# Fitting a minibinder to a response regulator domain

A phenylalanine on one of the target's helices offers a broad, nonpolar ring to pack against. The target is a response regulatory domain-containing protein, and its partner is a 73-residue helical minibinder. All structures and binding effects here are computed, not measured in a laboratory.

Target sequence: MRSLKVLILEDNPFQLMVLHQMLNAFRIFDVLTAESVDCARESLLRRGAIDVAICDLYMEGASGQELIRELALERKAAALIILSAAAPPVVERAARVARSQGLRVLGCLSKPVTIGALGQLLGAFELQQISADGANAD

Starting binder: MKIKNKEIKKLMLEALDEMKKALKKEYGDGGKEFRAIIKAFEKAIKSGDDLDEDMILAFLAFVASFEILLKLQ

The two are predicted to dock like this:
Amino acid sequence: MRSLKVLILEDNPFQLMVLHQMLNAFRIFDVLTAESVDCARESLLRRGAIDVAICDLYMEGASGQELIRELALERKAAALIILSAAAPPVVERAARVARSQGLRVLGCLSKPVTIGALGQLLGAFELQQISADGANAD
Amino acid sequence: MKIKNKEIKKLMLEALDEMKKALKKEYGDGGKEFRAIIKAFEKAIKSGDDLDEDMILAFLAFVASFEILLKLQ
């Protein structure tokens, strides 16, 4: 089973630490953490494309939406999980925008994040990757 | 509506103490990553600064998932 490469964009270091440990509990150890969009850009330049981006949805300055647009245009991530404390309609609108830019959105995680919700989204990604690998056996 | 920081900080520190007891019971002196997270929360809580809402959300996520995280180690 291939280990996933995951980027977490979150400006709160406590959220990053906790999310990182949740990923480790799913045996995902190739984790890039970024406290800003600029840090995320630098990590992607050095480490290349990733499987899943977990991006906090924040609407100021170089927000998560800017990184999401870049991930879609440059094909740097196979899938996106939106992380937010925002109300469901705001989160669903952001997911719709990301999909319109060509990025696969696995779903959204509300804060406080639960390990079960994270696991469901990661499990859906892995299941779909198994199907794609079989179809792409040429 | 404002909530008194001292009462919230006391409850958070008590929860962290219970986590340390559970960690020692399960792994003795092991569990470095969990101990680092607990220490970081303790430092922030004892600093005297106001508690950030996003930090509180992270703390709640940690507390709620802690028993599961221990089993998955």
């Amino acid at each position: 089973m291939r280990s996933l490469k995951v980027l977490i964009l979150e400006d709160n270091p406590f959220q990053l630490m906790v999310l990182h440990q949740m990923l480790n509990a799913f045996r995902i150890f190739d984790v890039l953490t970024a406290e800003s969009v600029d840090c995320a850009r630098e990590s992607l330049l050095r480490r290349g494309a990733i499987d899943v981006a977990i991006c906090d949805l924040y609407m100021e300055g170089a927000s998560g939406q800017e990184l999401i647009r870049e991930l879609a245009l440059e094909r740097k991530a196979a899938a996106l999980i939106i992380l937010s404390a925002a109300a469901p309609p705001v989160v669903e609108r952001a997911a719709r925008v990301a999909r319109s830019q060509g990025l696969r959105v696995l779903g959204c995680l509300s804060k406080p994040v639960t390990i079960g919700a994270l696991g469901q989204l990661l499990g859906a990604f892995e299941l779909q990757q198994i199907s794609a690998d079989g179809a792409n056996a040429d | 509506m404002k909530i008194k920081n001292k009462e919230i900080k006391k409850l958070m520190l008590e929860a962290l103490d219970e986590m340390k007891k559970a960690l020692k019971k399960e792994y003795g002196d092991g569990g470095k990553e969990f101990r680092a997270i607990i220490k970081a929360f303790e430092k922030a809580i004892k600093s005297g600064d106001d508690l950030d809402e996003d930090m509180i959300l992270a703390f709640l996520a940690f507390v709620a998932s802690f028993e599961i995280l221990l089993k998955l180690q």

Initially, the binder's second helix lies along target Phe14, Met17, Val18 and Gln21, while its third also reaches Ile115 and the loop bearing Lys111 and Pro112. Each mutant is made from, and compared with, the baseline, meaning the best design so far.

## Mutant 1

Which way does L57W+L72V shift affinity? Sharply downward, by prediction. Binder Leu57 rests against target Lys111 and Pro112, and binder Leu72 against Ala25. The mutant has no reliable placement, so its contacts cannot explain the loss. The starting design remains the baseline.

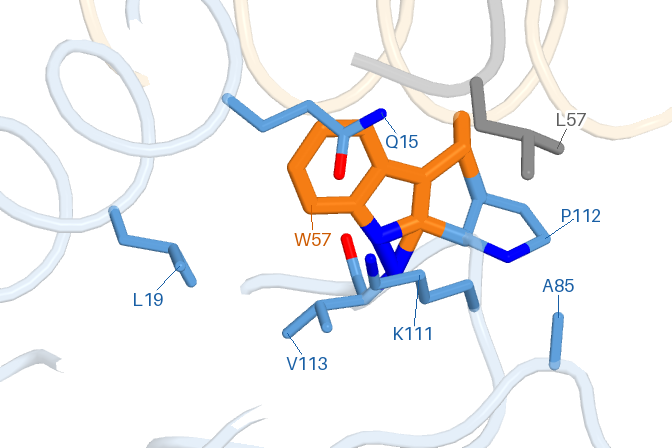
L57W near target Lys111 and Pro112, with the old side chain gray, the new one orange and target residues blue. Dashes in these pictures mark polar contacts in a single prediction; the text follows the consensus of the predictions, so the two can differ.

## Mutant 2

Does F34I+F41L+S65D hurt binding? Yes, predicted binding suffers greatly. Binder Phe34 grazes target Gln21, Phe41 covers target Phe14 and Val18, and Ser65 meets target Ile115. A smaller side chain at 41 or a charge beside nonpolar Ile115 could explain the uncertain docking.

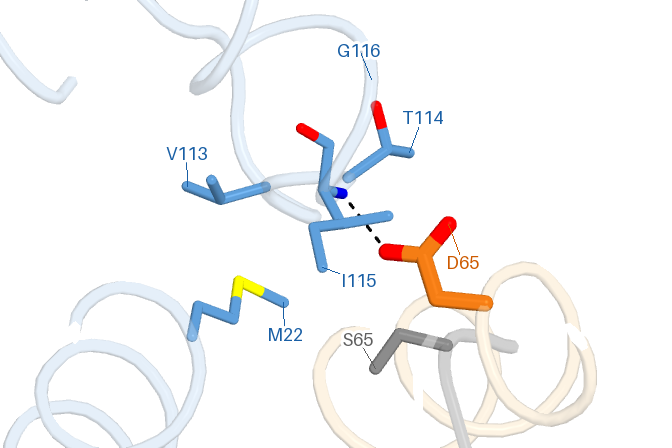
S65D beside target Met22 and Ile115.

## Mutant 3

Is binding enhanced by A40W+L57Y+A61W? No, it is predicted to be much diminished. Binder Ala40 touches target Met17, while binder Leu57 and Ala61 meet Pro112. Bulky rings may crowd these spots, though no dependable complex emerges to show it.

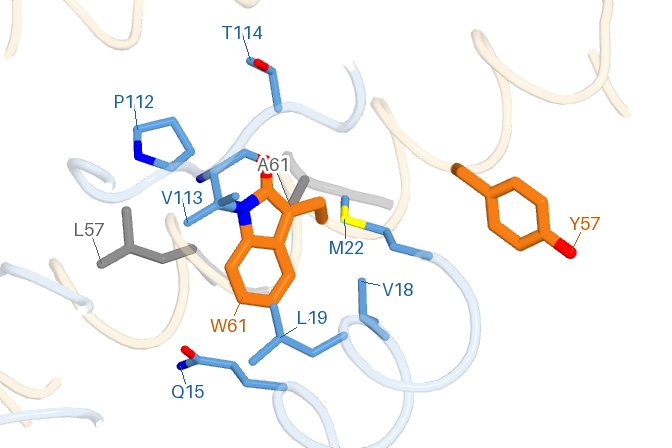
A61W and L57Y near target Val18, Met22 and Pro112.

## Mutant 4

Does F34N+L57A+A61Q weaken or strengthen the association? It greatly weakens the modelled association, leaving the binder's position unclear. Against target Pro112, the swaps shorten one binder side chain and lengthen another. Either might spoil the fit, as might losing the binder's Phe34 ring.

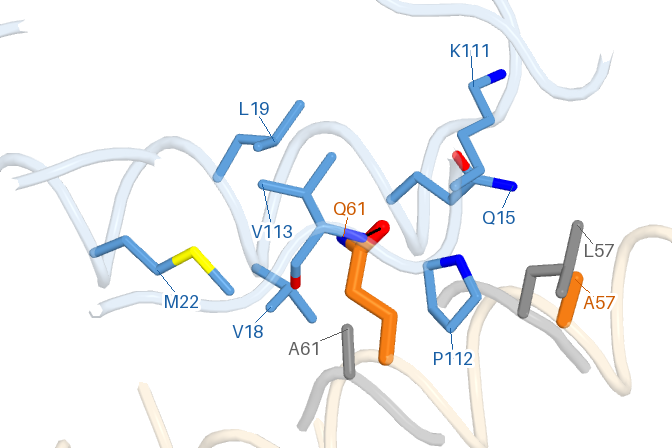
A61Q and L57A near target Lys111, Pro112 and Val113.

## Mutant 5

Could you say whether D52N+L60Y+L72F is favourable? The prediction is strongly unfavourable, with no settled docking. Binder loop residue Asp52 only brushes target Asn12, while the two leucines contact target Pro112 and Ala25. Rings may fit those sites poorly, but no swap is tested alone.

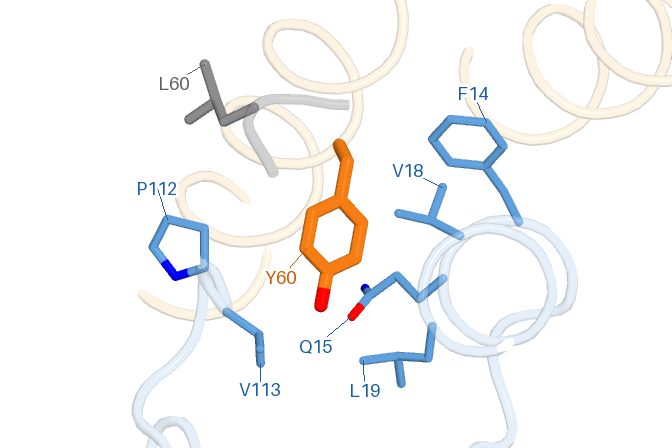
L60Y near target Pro112 and Val113.

## Mutant 6

Would M55F+L57I+A61N lose grip on the target? Yes, its computed grip loosens greatly. Binder Met55 lies against target Phe14, and binder Leu57 and Ala61 against Pro112. The new shapes may unseat the third helix, although their contacts cannot be established.

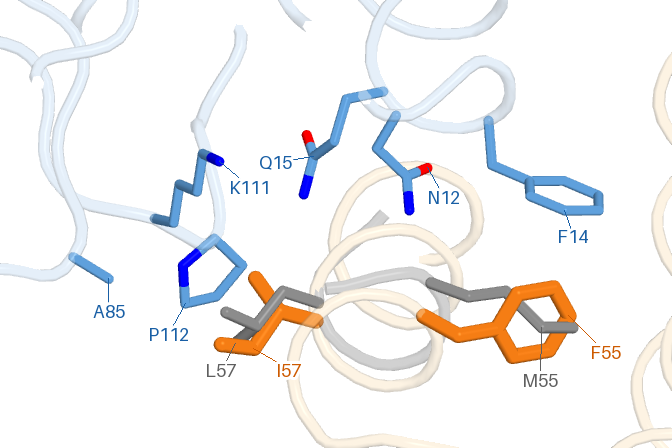
M55F and L57I, overlaid on the baseline's pose, near target Phe14, Lys111 and Pro112.

## Mutant 7

In which direction does D54Y+L60E move affinity? Predicted affinity drops steeply, and placement becomes unreliable. Binder Asp54, although near target acids, forms a salt bridge with target Lys111 and hydrogen bonds with Gln15. Tyrosine cannot keep that bridge, and glutamate puts charge where binder Leu60 covers target Pro112.

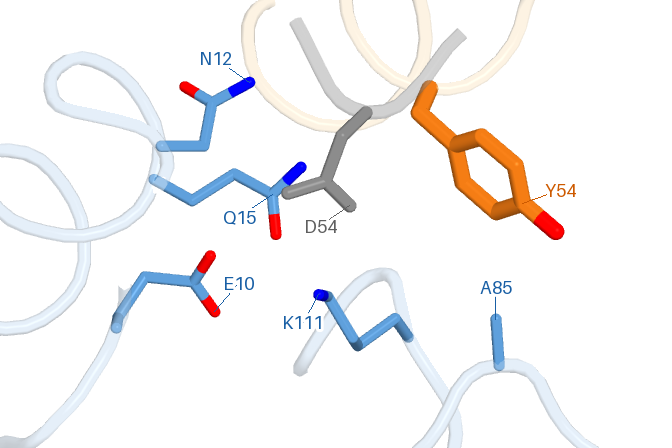
D54Y among target Glu10, Gln15 and Lys111.

## Mutant 8

Does F62R+I68F harm binding? Yes, severely in the prediction, which finds no convincing arrangement. Binder Phe62 contacts target Val18, and binder Ile68 contacts Ile115. Charged arginine seems a poor partner for valine, though the added ring at 68 may also contribute.

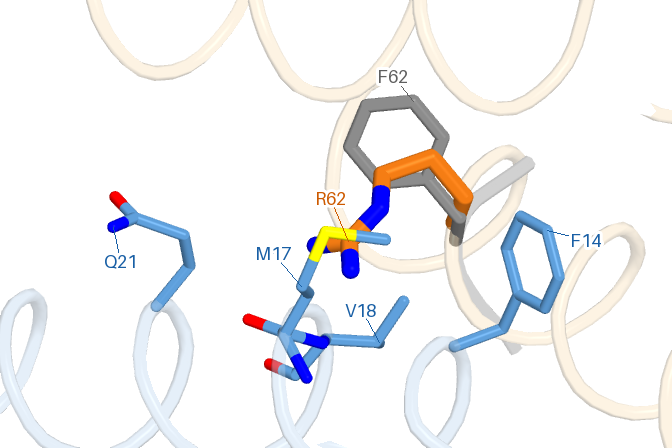
F62R, overlaid on the baseline's pose, near target Phe14 and Val18.

## Mutant 9

Does E33I+L69E enhance binding? No, expected binding is far poorer, and the docking is unresolved. Binder Glu33 meets polar target Gln21, while binder Leu69 meets nonpolar Met22 and Ile115. The swaps reverse the character of both side chains, plausibly mismatching their surroundings.

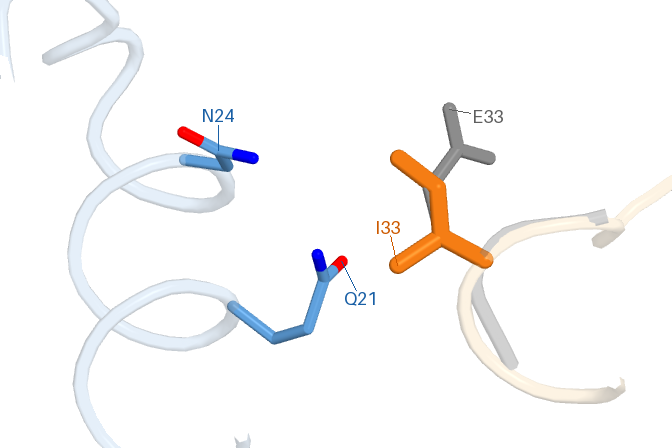
E33I, overlaid on the baseline's pose, beside target Gln21 and Asn24.

## Mutant 10

Is the association weaker or stronger with F41V+L60I? Much weaker, as modelled, with no trustworthy new contacts. Valine may be too short to replace binder Phe41 against target Phe14 and Val18, and isoleucine alters the shape facing target Pro112. The baseline is still the starting design.

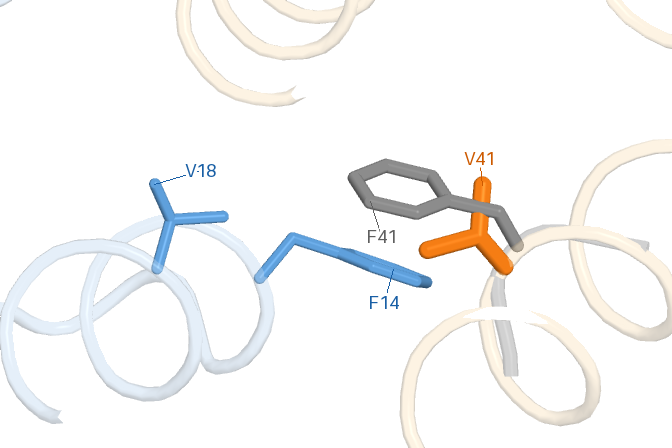
F41V, overlaid on the baseline's pose, beside target Phe14 and Val18.

## Mutant 11

Would you call A61S+S65L a favourable change? Yes, it is predicted to be favourable, and both swaps enter the baseline. Where binder Ala61 leans on target Pro112, serine hydrogen bonds to the target's Val113 backbone. Binder Leu65 keeps the contact with target Ile115 and also reaches Gln21 and Met22.

A small hydroxyl suits accessible loop backbone, and leucine suits a largely nonpolar patch. Together they apparently outweigh binder Phe41 leaving target Val18 and binder Leu69 leaving Met22 and Ile115.

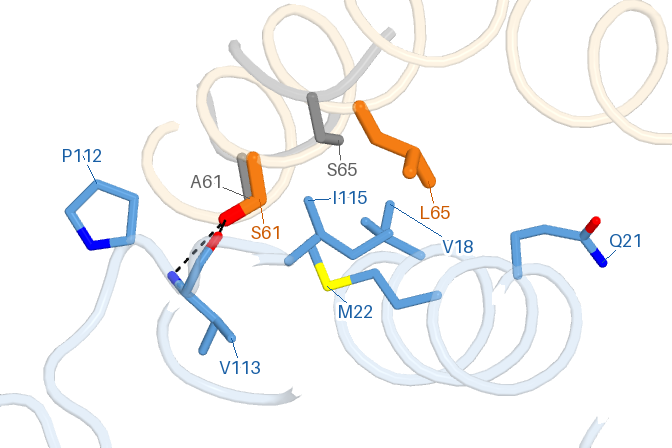
S65L and A61S with target Gln21, Met22, Val113 and Ile115.

## Mutant 12

Would D52S+F62M loosen the binder's grip? Yes, the predicted grip is far looser, so the baseline stands. Binder position 52 loses its faint touch on target Asn12, while Met62 still meets target Val18. Binder Asp54 loses its packing and hydrogen bonds with target Gln15, gaining a backbone hydrogen bond to Asn12. That rearrangement or the missing ring may be responsible.

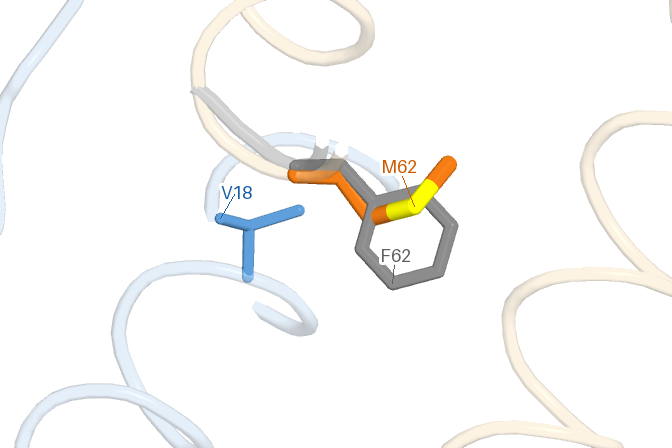
F62M beside target Val18.

## Mutant 13

Where does M1G+M55N+I68Y send affinity? Upward, by prediction, and all three swaps are carried forward. Binder Asn55 preserves methionine's contact with target Phe14, and its amide adds a hydrogen bond to target Asn12. Binder Tyr68 rests on target Ile115, which isoleucine scarcely reaches. Either could help, while position 1 makes no steady contact before or after.

Elsewhere, binder Ala40 gains target Phe14. Binder Asp54 escapes the like charge of target Glu10 but loses its Asn12 packing and backbone hydrogen bond to Gln15.

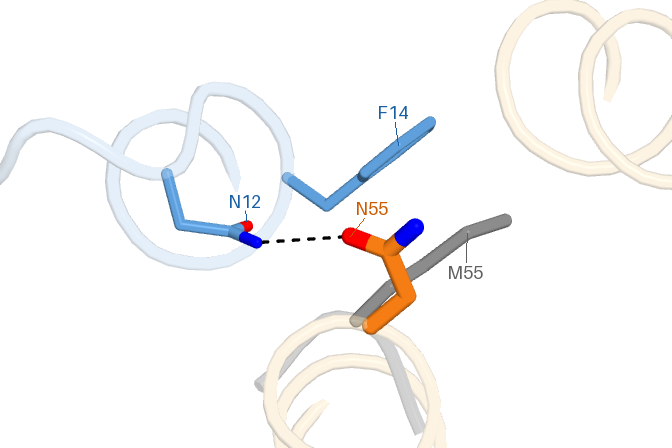
M55N beside target Asn12 and Phe14.

## Mutant 14

Does I37V+L65Q hurt binding? Yes, computed binding falls heavily, without a credible complex. Valine shortens the binder side chain touching target Met17, and glutamine brings a polar amide to where binder Leu65 covers target Met22 and Ile115. Lost hydrophobic packing is a plausible cause.

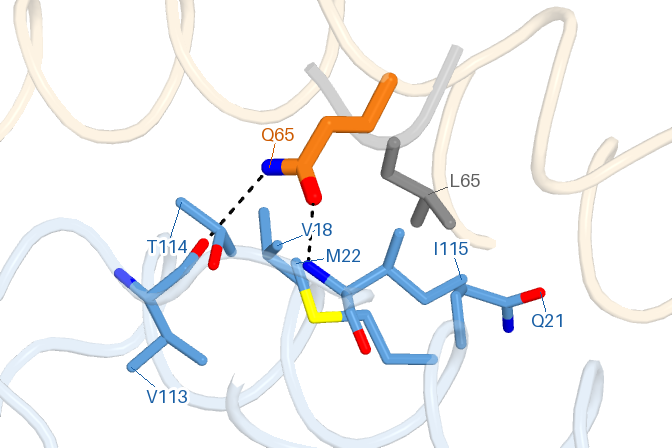
L65Q near target Gln21, Met22 and Ile115.

## Mutant 15

Is binding improved by A40Y+N55S+S61Y? No, it is predicted to be greatly diminished, with uncertain placement. Binder Ala40 and Asn55 flank target Phe14, and Asn55 also bonds to target Asn12. Tyrosine probably cannot fit where binder Ser61 bonds to the target's Val113 backbone, though all three swaps remain suspects.

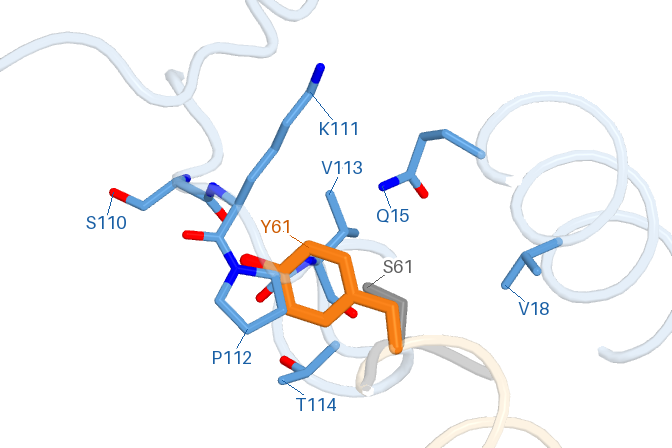
S61Y, overlaid on the baseline's pose, near target Pro112 and Val113.

## Mutant 16

Does E33T+A44M+L57D weaken or strengthen the association? Neither, as modelled, so the baseline stays. Binder Thr33 retains target Gln21, Met44 retains target Phe14, and Asp57 retains target Lys111 and Pro112. Binder Phe41 regains target Val18 and binder Asp54 forms a salt bridge with Lys111, while binder Ala40 loses Phe14. The swapped positions appear to tolerate this combination.

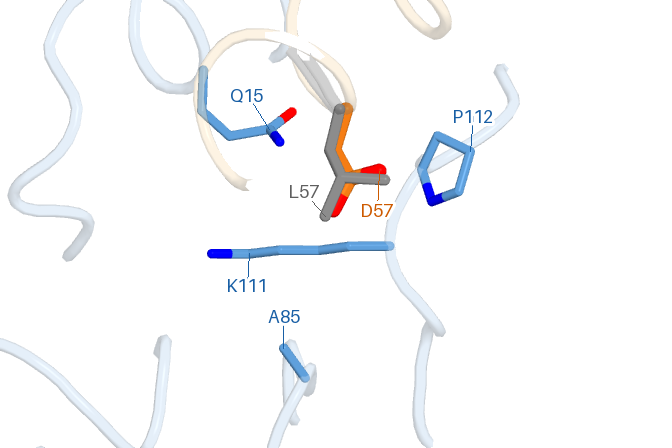
L57D beside target Lys111 and Pro112.

## Mutant 17

Could you judge whether A58M+L69M favours binding? It is predicted to be very unfavourable, and no clear docking results. Binder Ala58 nestles against target Phe14 and Gln15, whereas Leu69 only skims target Ala25. Crowding at 58 seems the likelier explanation.

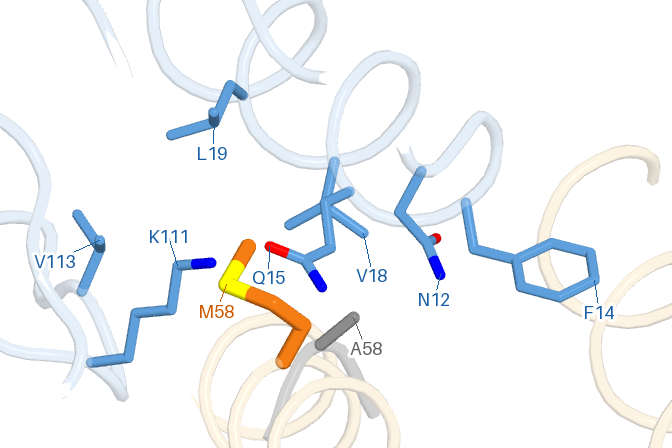
A58M near target Phe14, Gln15 and Val18.

## Mutant 18

Would L57K+A64S lose grip on the target? No, its expected grip tightens, and both swaps are kept. Binder Lys57 lies against target Lys111 and Pro112 as leucine does, perhaps using its hydrocarbon stem. Binder Ala64 has no steady partner, but serine touches target Thr114 and hydrogen bonds to the Ile115 backbone. Binder Ile37 also regains target Gln21. The new bond is an appealing explanation, though it is not tested separately.

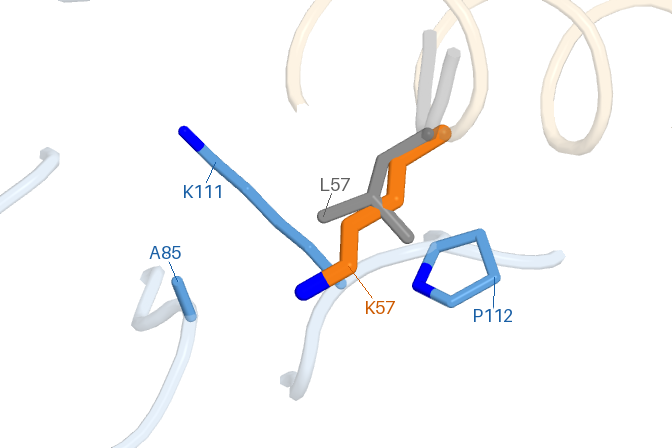
L57K near target Ala85, Lys111 and Pro112.

## What this target wants

Mutant 18 is the best design, with far better predicted binding than the start. It carries M1G+M55N+L57K+A61S+A64S+S65L+I68Y.

Final binder: GKIKNKEIKKLMLEALDEMKKALKKEYGDGGKEFRAIIKAFEKAIKSGDDLDEDNIKAFLSFVSLFEYLLKLQ

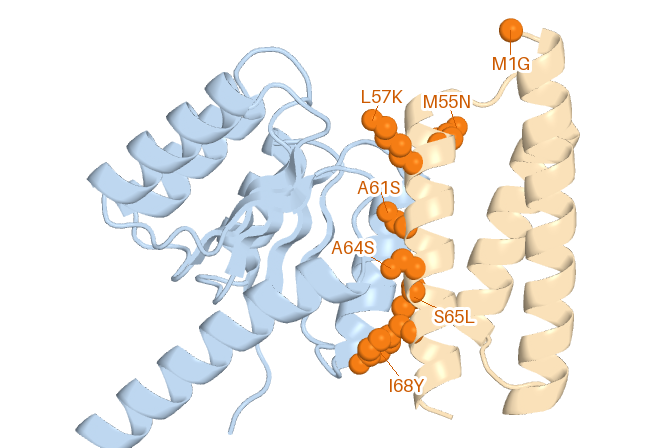
The final complex, with the target pale blue, the binder pale orange and side chains that differ from the start as orange spheres.

The predictions favour nonpolar cover around target Phe14, Met17 and Val18, supplied by binder Ile37, Ala40, Phe41, Ala44, Ala58 and Phe62. Further packing comes from binder Leu60 on target Pro112, Leu65 on target Gln21 and Met22, and Tyr68 on target Ile115.

They also favour compact hydrogen-bonding side chains: binder Asn55 for target Asn12, and binder Ser61 and Ser64 for the target backbone at Val113 and Ile115. Binder position 57 is more permissive about charge, keeping its contacts as leucine, aspartate or lysine.

Because every mutant combines swaps, the warnings are inferences. The predictions argue against larger residues at binder positions 58 and 61, bulky rings at 40, aspartate or glutamine at 65, and replacing Phe41, Leu60 or Phe62.